# An antibody Fv against an HTH merR-type domain-containing protein

The target was an HTH merR-type domain-containing protein from Prevotellaceae.

Target sequence: MEITLNQLRNIISASADIGVQRYIKTRDPEDDRIKQEDAKRYLEKMGYQPIMLKRWRRDNLLVPVKMGDSRNSAVWYSLTEIKELIFSLQTHALIMKQ

Starting heavy (HC) and light (LC) variable domains, each numbered sequentially: VH: EVQLQQSGAELVKPGASVKLSCTASGFFFDFYLMHWVKQRPEQGLEWIGRIAMKYKIAKYDPKFQGKATITADTSSNTAYLQLSSLTSEDTAVYYCARDTPPLYWGQGTTLTVSS VL: DIVLTQSQKFMSTSVGDRVSVTCKASQNVYKYLAWYQQKPGQSPKALIYSASTRASGVPDRFTGSGSGTDFTLTISNVQSEDLAEYFCQQDYSSLSTFGGGTKLEIK

All structures and binding outcomes described here were predicted by computer, and none was measured in an assay.

## CDR3 loops and their surroundings

The first candidate swapped HC threonine 100 to serine and LC aspartate 91 to serine, and it came out about level with the starting design in the prediction. HC Thr100 had hydrogen-bonded to and rested against target His92. Serine only grazed that residue, and HC Tyr32 took over both roles. LC Ser91 kept the hydrogen bonds to target Arg55 and Arg58, which came from its backbone and needed no particular side chain. Elsewhere, HC Lys54 gained a salt bridge with target Glu84, while HC Phe29 lost contact with target Ser88. The starting sequence remained the working design.

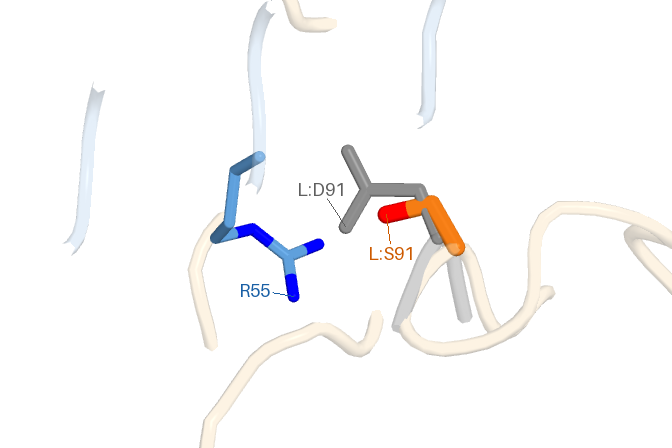
LC aspartate 91 to serine near target Arg55, with the old side chain in gray, the new one in orange and target residues in blue. Dashes in these pictures mark polar contacts in a single prediction; the text counts only contacts that most of the models share.

Swapping HC tyrosine 32 to histidine left predicted binding about the same. Either ring in this CDR-H1 position just brushed target Leu61, so there was probably little to gain or lose. The tyrosine stayed.

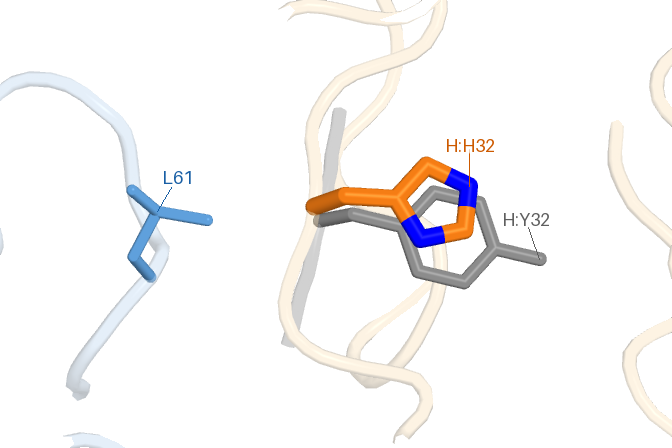
HC tyrosine 32 to histidine beside target Leu61.

A candidate pairing HC arginine 50 to tyrosine with LC serine 56 to arginine was strongly disfavored by the calculation. In CDR-H2, Arg50 had lain against target Asp59 and hydrogen-bonded to target Asn60, while Ser56 in CDR-L2 had bonded to the backbone of target Met96. The variant could not be placed reliably on the target, so neither swap could be blamed individually. Both were dropped.

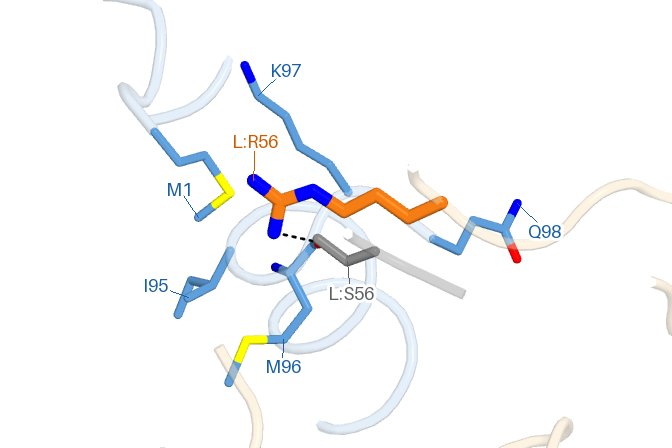
LC serine 56 to arginine with target Met1, Ile95, Met96, Lys97 and Gln98.

## Around target Arg58, Leu61 and Glu81

With HC tyrosine 55 to histidine and LC serine 94 to glutamate, the next candidate came out ahead in the prediction. HC His55 did what the tyrosine had done, leaning on target Val63 and hydrogen-bonding to target Glu81. LC Glu94 lay against target Arg58, as the serine had. A negative charge beside that arginine could have helped, although no salt bridge appeared, and the contacts did not reveal which swap mattered. Both entered the working design.

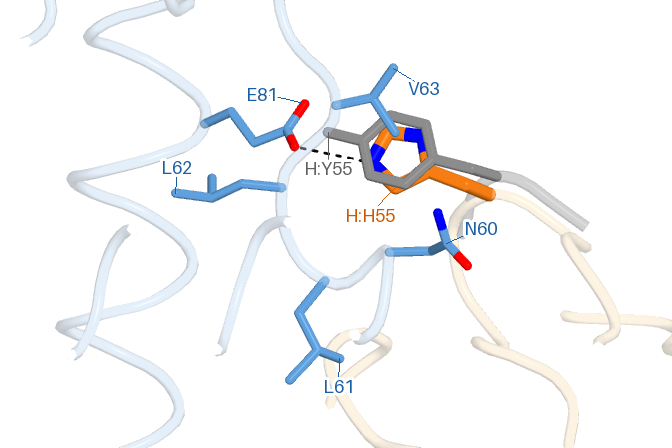
HC tyrosine 55 to histidine with target Asn60, Leu61, Leu62, Val63 and Glu81.

HC leucine 33 to histidine gave a much poorer predicted binder. This CDR-H1 leucine had nestled against target Asp59 and Leu61, where a helix runs into a loop. With histidine, no dependable model of the complex emerged. A flat, polar ring may have been a poor substitute for a branched, nonpolar side chain, and the leucine was kept.

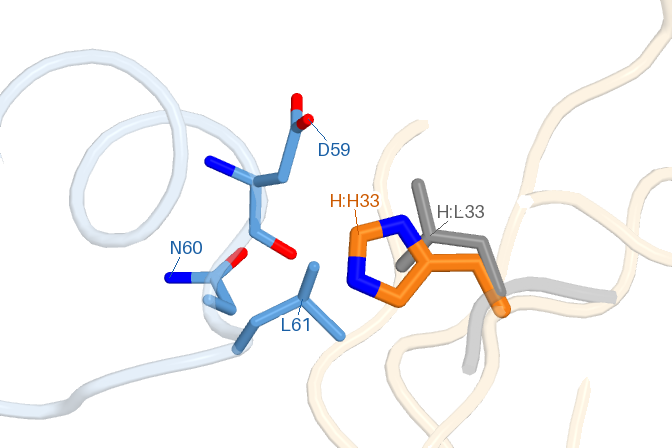
HC leucine 33 to histidine, overlaid on the earlier design's pose, with target Asp59, Asn60 and Leu61.

Nearby, HC phenylalanine 31 to leucine was predicted to weaken binding. The ring had spanned target Glu81, Glu84 and Leu85 along a helix, whereas leucine no longer reached Glu81. HC Arg50 gained a hydrogen bond to the backbone of target Asp59, and HC Lys54 formed a salt bridge with target Glu84, but these apparently did not make up for the smaller covered surface. Phenylalanine stayed.

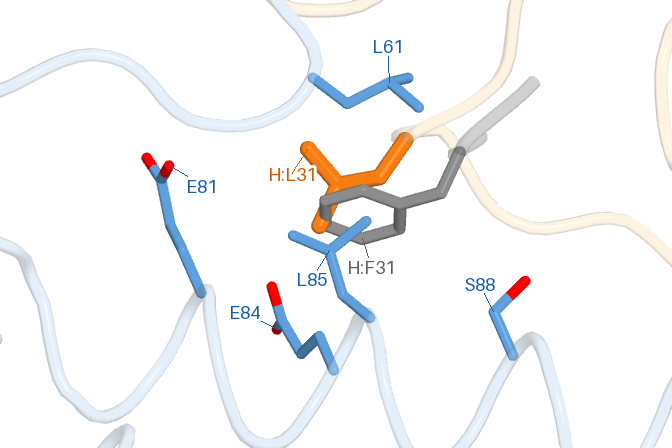
HC phenylalanine 31 to leucine with target Leu61, Glu81, Glu84, Leu85 and Ser88.

The calculation disfavored a candidate combining HC histidine 55 back to tyrosine with LC tyrosine 32 to phenylalanine. HC Tyr55 retained the contacts with target Val63 and Glu81, and LC Phe32 still rested on target Arg55 despite lacking a hydroxyl. The contacts therefore left the decline unexplained, and neither swap was adopted.

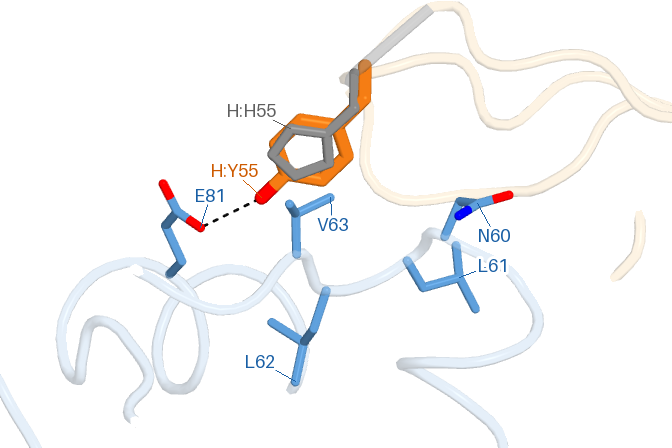
HC histidine 55 to tyrosine with target Asn60, Leu61, Leu62, Val63 and Glu81.

Pairing HC histidine 55 to tyrosine with HC arginine 50 to asparagine produced a candidate that came out behind in the prediction. Position 55 kept its partners, but the shorter Asn50 lost the arginine's hold on target Asp59 and Asn60. HC Phe31 slipped off target Glu81, and HC Lys59 came close to the like-charged target Arg58, although LC Asp91 gained a salt bridge with that arginine. Both candidates that restored tyrosine had fallen behind, hinting at a preference for histidine, but each carried another swap. The working design was unchanged.

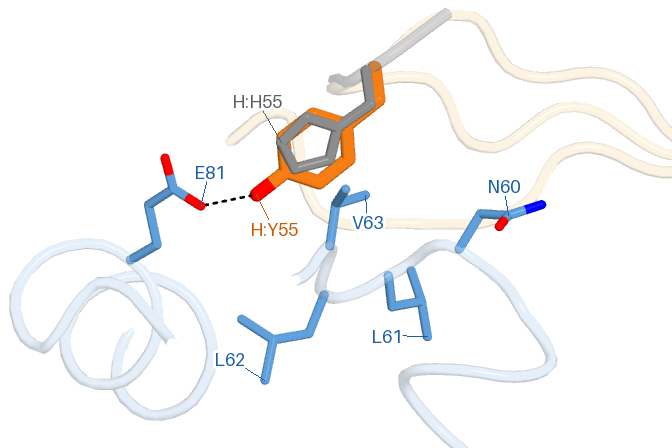
HC histidine 55 to tyrosine beside target residues Asn60 to Val63 and Glu81.

## Light-chain loops and the target's Asp59 to Leu61 stretch

LC serine 52 to threonine, together with LC serine 96 to leucine, yielded a better predicted binder. Neither position, in CDR-L2 and CDR-L3 respectively, made lasting contact with the target before or after. The larger side chains may have steadied the antibody's own loops, but the contacts offered no explanation. Both swaps were carried into the working design.

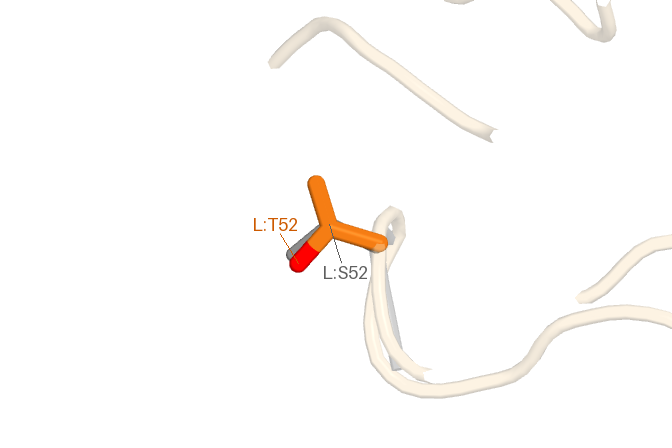
LC serine 52 to threonine, with no target residue near enough to show.

The candidate with HC leucine 33 to phenylalanine and LC tyrosine 92 to histidine fell far behind in the prediction. HC Leu33 had fitted against target Asp59 and Leu61, and LC Tyr92 had used its backbone to hydrogen-bond to target Arg58. The variant's placement was too uncertain to show new contacts. Since histidine could in principle make the same backbone bond, the ring at HC position 33 was the likelier cause. Both swaps were discarded.

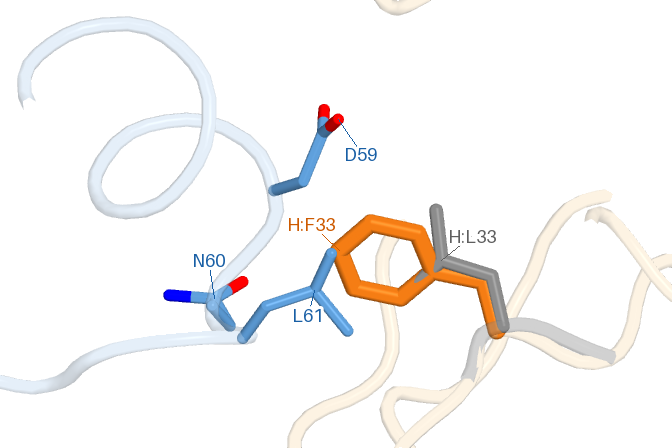
HC leucine 33 to phenylalanine, overlaid on the earlier design's pose, with target Asp59, Asn60 and Leu61.

HC leucine 33 to phenylalanine, this time with LC serine 93 to aspartate, was predicted to weaken binding greatly. LC Ser93 had only skimmed target Arg58, and again no reliable complex was obtained. Phenylalanine was never tested alone, but together with the histidine result, this suggested that the space beside target Asp59 and Leu61 suited leucine better than a rigid ring, polar or not. Neither swap was kept.

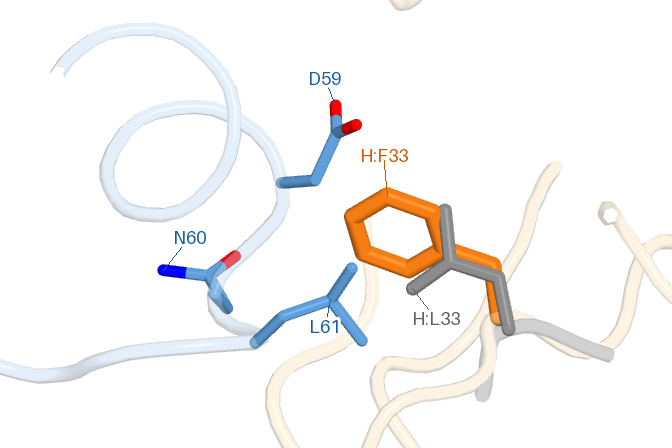
HC leucine 33 to phenylalanine beside target Asp59, Asn60 and Leu61, superimposed on the earlier design's pose.

Combining HC alanine 52 to arginine with HC isoleucine 57 to glycine made a far poorer predicted binder. Both original CDR-H2 residues had pressed against target Asn60. Arginine added bulk at one point while glycine removed a side chain at the other, and either could have spoiled the fit. The variant had no well-defined position on the target and was set aside.

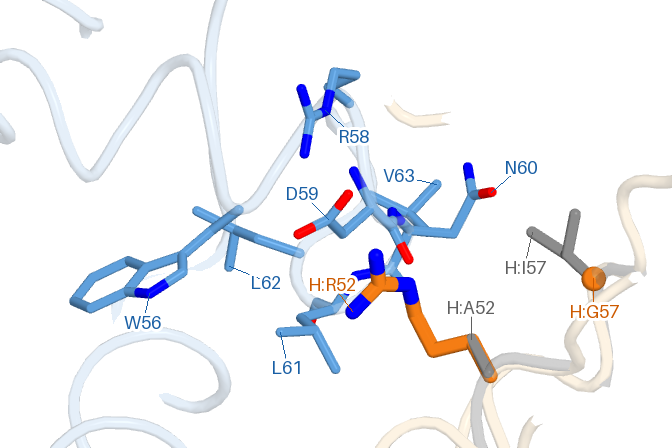
HC alanine 52 to arginine and HC isoleucine 57 to glycine, overlaid on the earlier design's pose, with target Trp56 and Arg58 to Val63.

On its own, HC alanine 52 to tyrosine was heavily disfavored by the calculation. Alanine's methyl group had already touched target Asn60, so there was probably no room for a ring. No trustworthy binding arrangement was found, and alanine stayed.

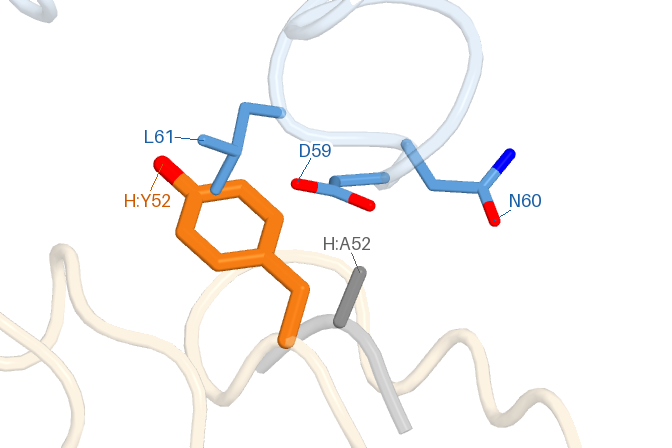
HC alanine 52 to tyrosine with target Asp59, Asn60 and Leu61.

## The target's C-terminal helix and neighboring sites

HC phenylalanine 29 to serine was predicted to strengthen binding. In the working design, this CDR-H1 ring had lain across target Phe87, Ser88 and Thr91. Serine gave up that packing and formed a hydrogen bond with target Ser88. A small polar group apparently suited this spot, showing that a larger contact surface did not always improve the prediction. The swap joined the working design.

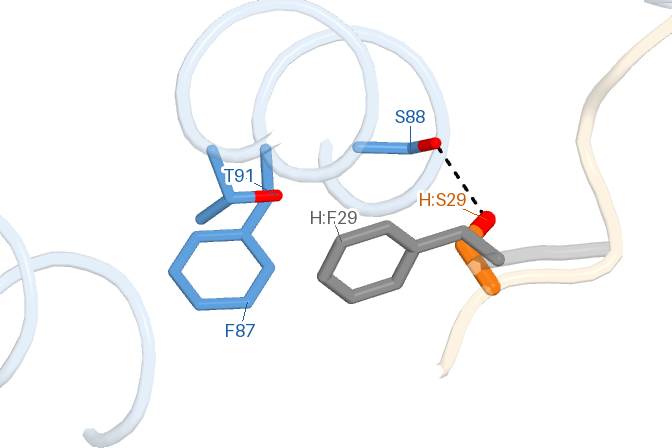
HC phenylalanine 29 to serine with target Phe87, Ser88 and Thr91.

LC valine 29 to isoleucine made no clear difference to predicted binding. Neither residue at this CDR-L1 position engaged the target consistently. Elsewhere, HC Phe27 lost its contact with target Ile95, at no evident cost. Valine was retained.

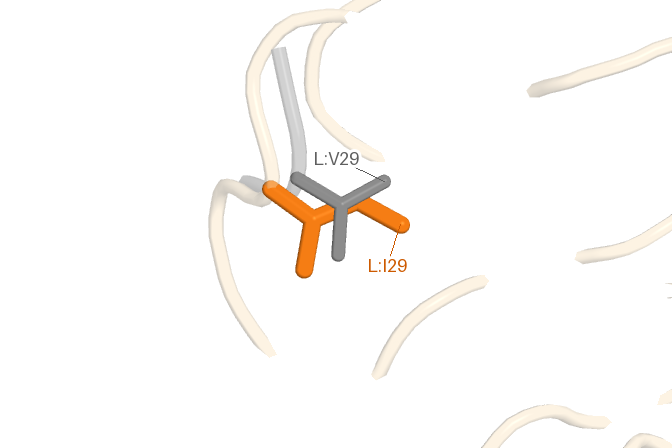
LC valine 29 to isoleucine, with no target residue near enough to show.

A candidate carrying HC alanine 52 to leucine and HC tyrosine 104 to arginine came out far behind in the prediction. HC Ala52 had sat against target Asn60, and HC Tyr104, in CDR-H3, against target Met96. The modelled complex was unreliable. Crowding at position 52 would fit the arginine and tyrosine results, though putting a charge beside the nonpolar methionine could also have hurt. Both swaps were dropped.

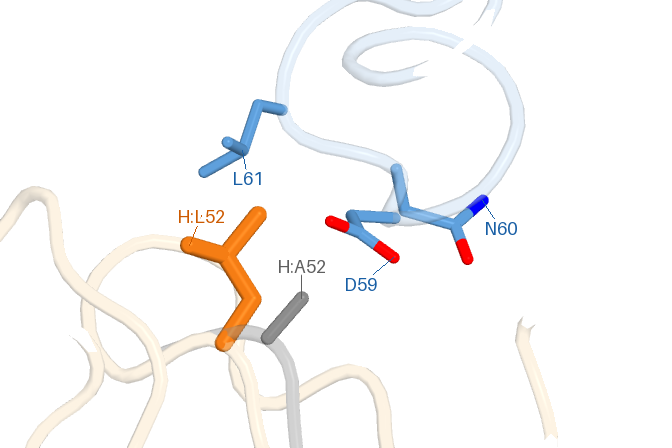
HC alanine 52 to leucine with target Asp59, Asn60 and Leu61.

With HC lysine 54 to arginine, the calculation favored neither the candidate nor the working design. The CDR-H2 lysine had made no persistent target contact, whereas arginine formed salt bridges with target Glu81 and Glu84. HC Phe27 again lost target Ile95. Exposed charges give up favorable interactions with water when they pair, which may explain why the bridges brought no net gain. Lysine stayed.

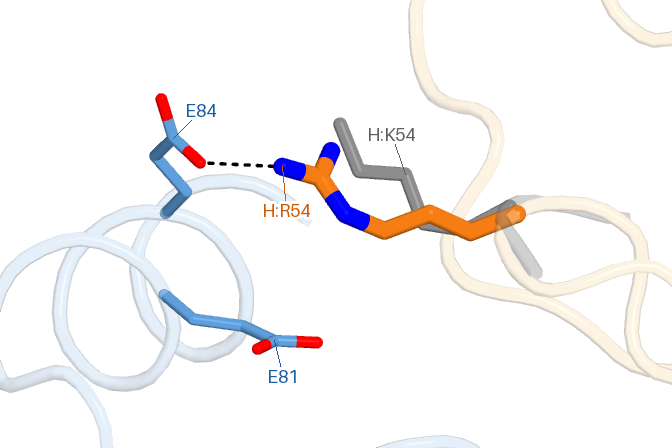
HC lysine 54 to arginine with target Glu81 and Glu84.

## The interface as a whole

The best design carried HC Ser29 and His55 together with LC Thr52, Glu94 and Leu96. It was a far better predicted binder than the starting design, and its interface was modelled with confidence.

Final sequences: VH: EVQLQQSGAELVKPGASVKLSCTASGFFSDFYLMHWVKQRPEQGLEWIGRIAMKHKIAKYDPKFQGKATITADTSSNTAYLQLSSLTSEDTAVYYCARDTPPLYWGQGTTLTVSS VL: DIVLTQSQKFMSTSVGDRVSVTCKASQNVYKYLAWYQQKPGQSPKALIYSATTRASGVPDRFTGSGSGTDFTLTISNVQSEDLAEYFCQQDYSELLTFGGGTKLEIK

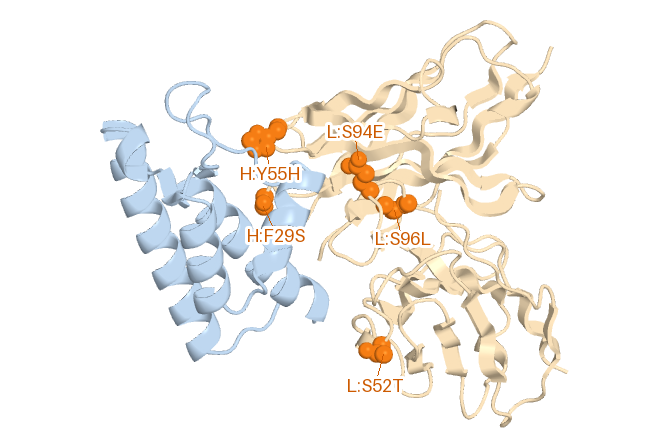
The final complex, with the target in pale blue, the binder in pale orange and side chains that differ from the start as orange spheres.

The predictions favored a close fit around target Asp59, Asn60 and Leu61: a tiny side chain at HC Ala52, a branched nonpolar one at HC Leu33, and the long, hydrogen-bonding HC Arg50, with HC Ile57 alongside. Every candidate that enlarged position 52 or put a ring at position 33 was strongly disfavored, making these the clearest swaps to avoid. Replacing Arg50 also looked risky, though it was never tested alone.

Along the target's C-terminal helix, the calculation preferred an aromatic ring at HC Phe31, over target Glu81, Glu84 and Leu85, and a small hydrogen-bonding residue at HC Ser29, facing target Ser88. HC Phe27, Phe28, Thr100 and Tyr104 covered the stretch from target Thr91 to Met96, and LC Ser56 bonded to the Met96 backbone. Extra salt bridges from HC position 54 brought no predicted benefit.

Target Arg55 and Arg58 were held by backbone hydrogen bonds from LC Asp91 and Tyr92, supported by the Asp91 salt bridge and the LC Tyr32 ring at Arg55. The predictions also leaned toward LC Glu94 beside target Arg58, HC His55 against target Val63 and Glu81, and LC Thr52 and Leu96 away from the target, although each of these was favored only as part of a pair.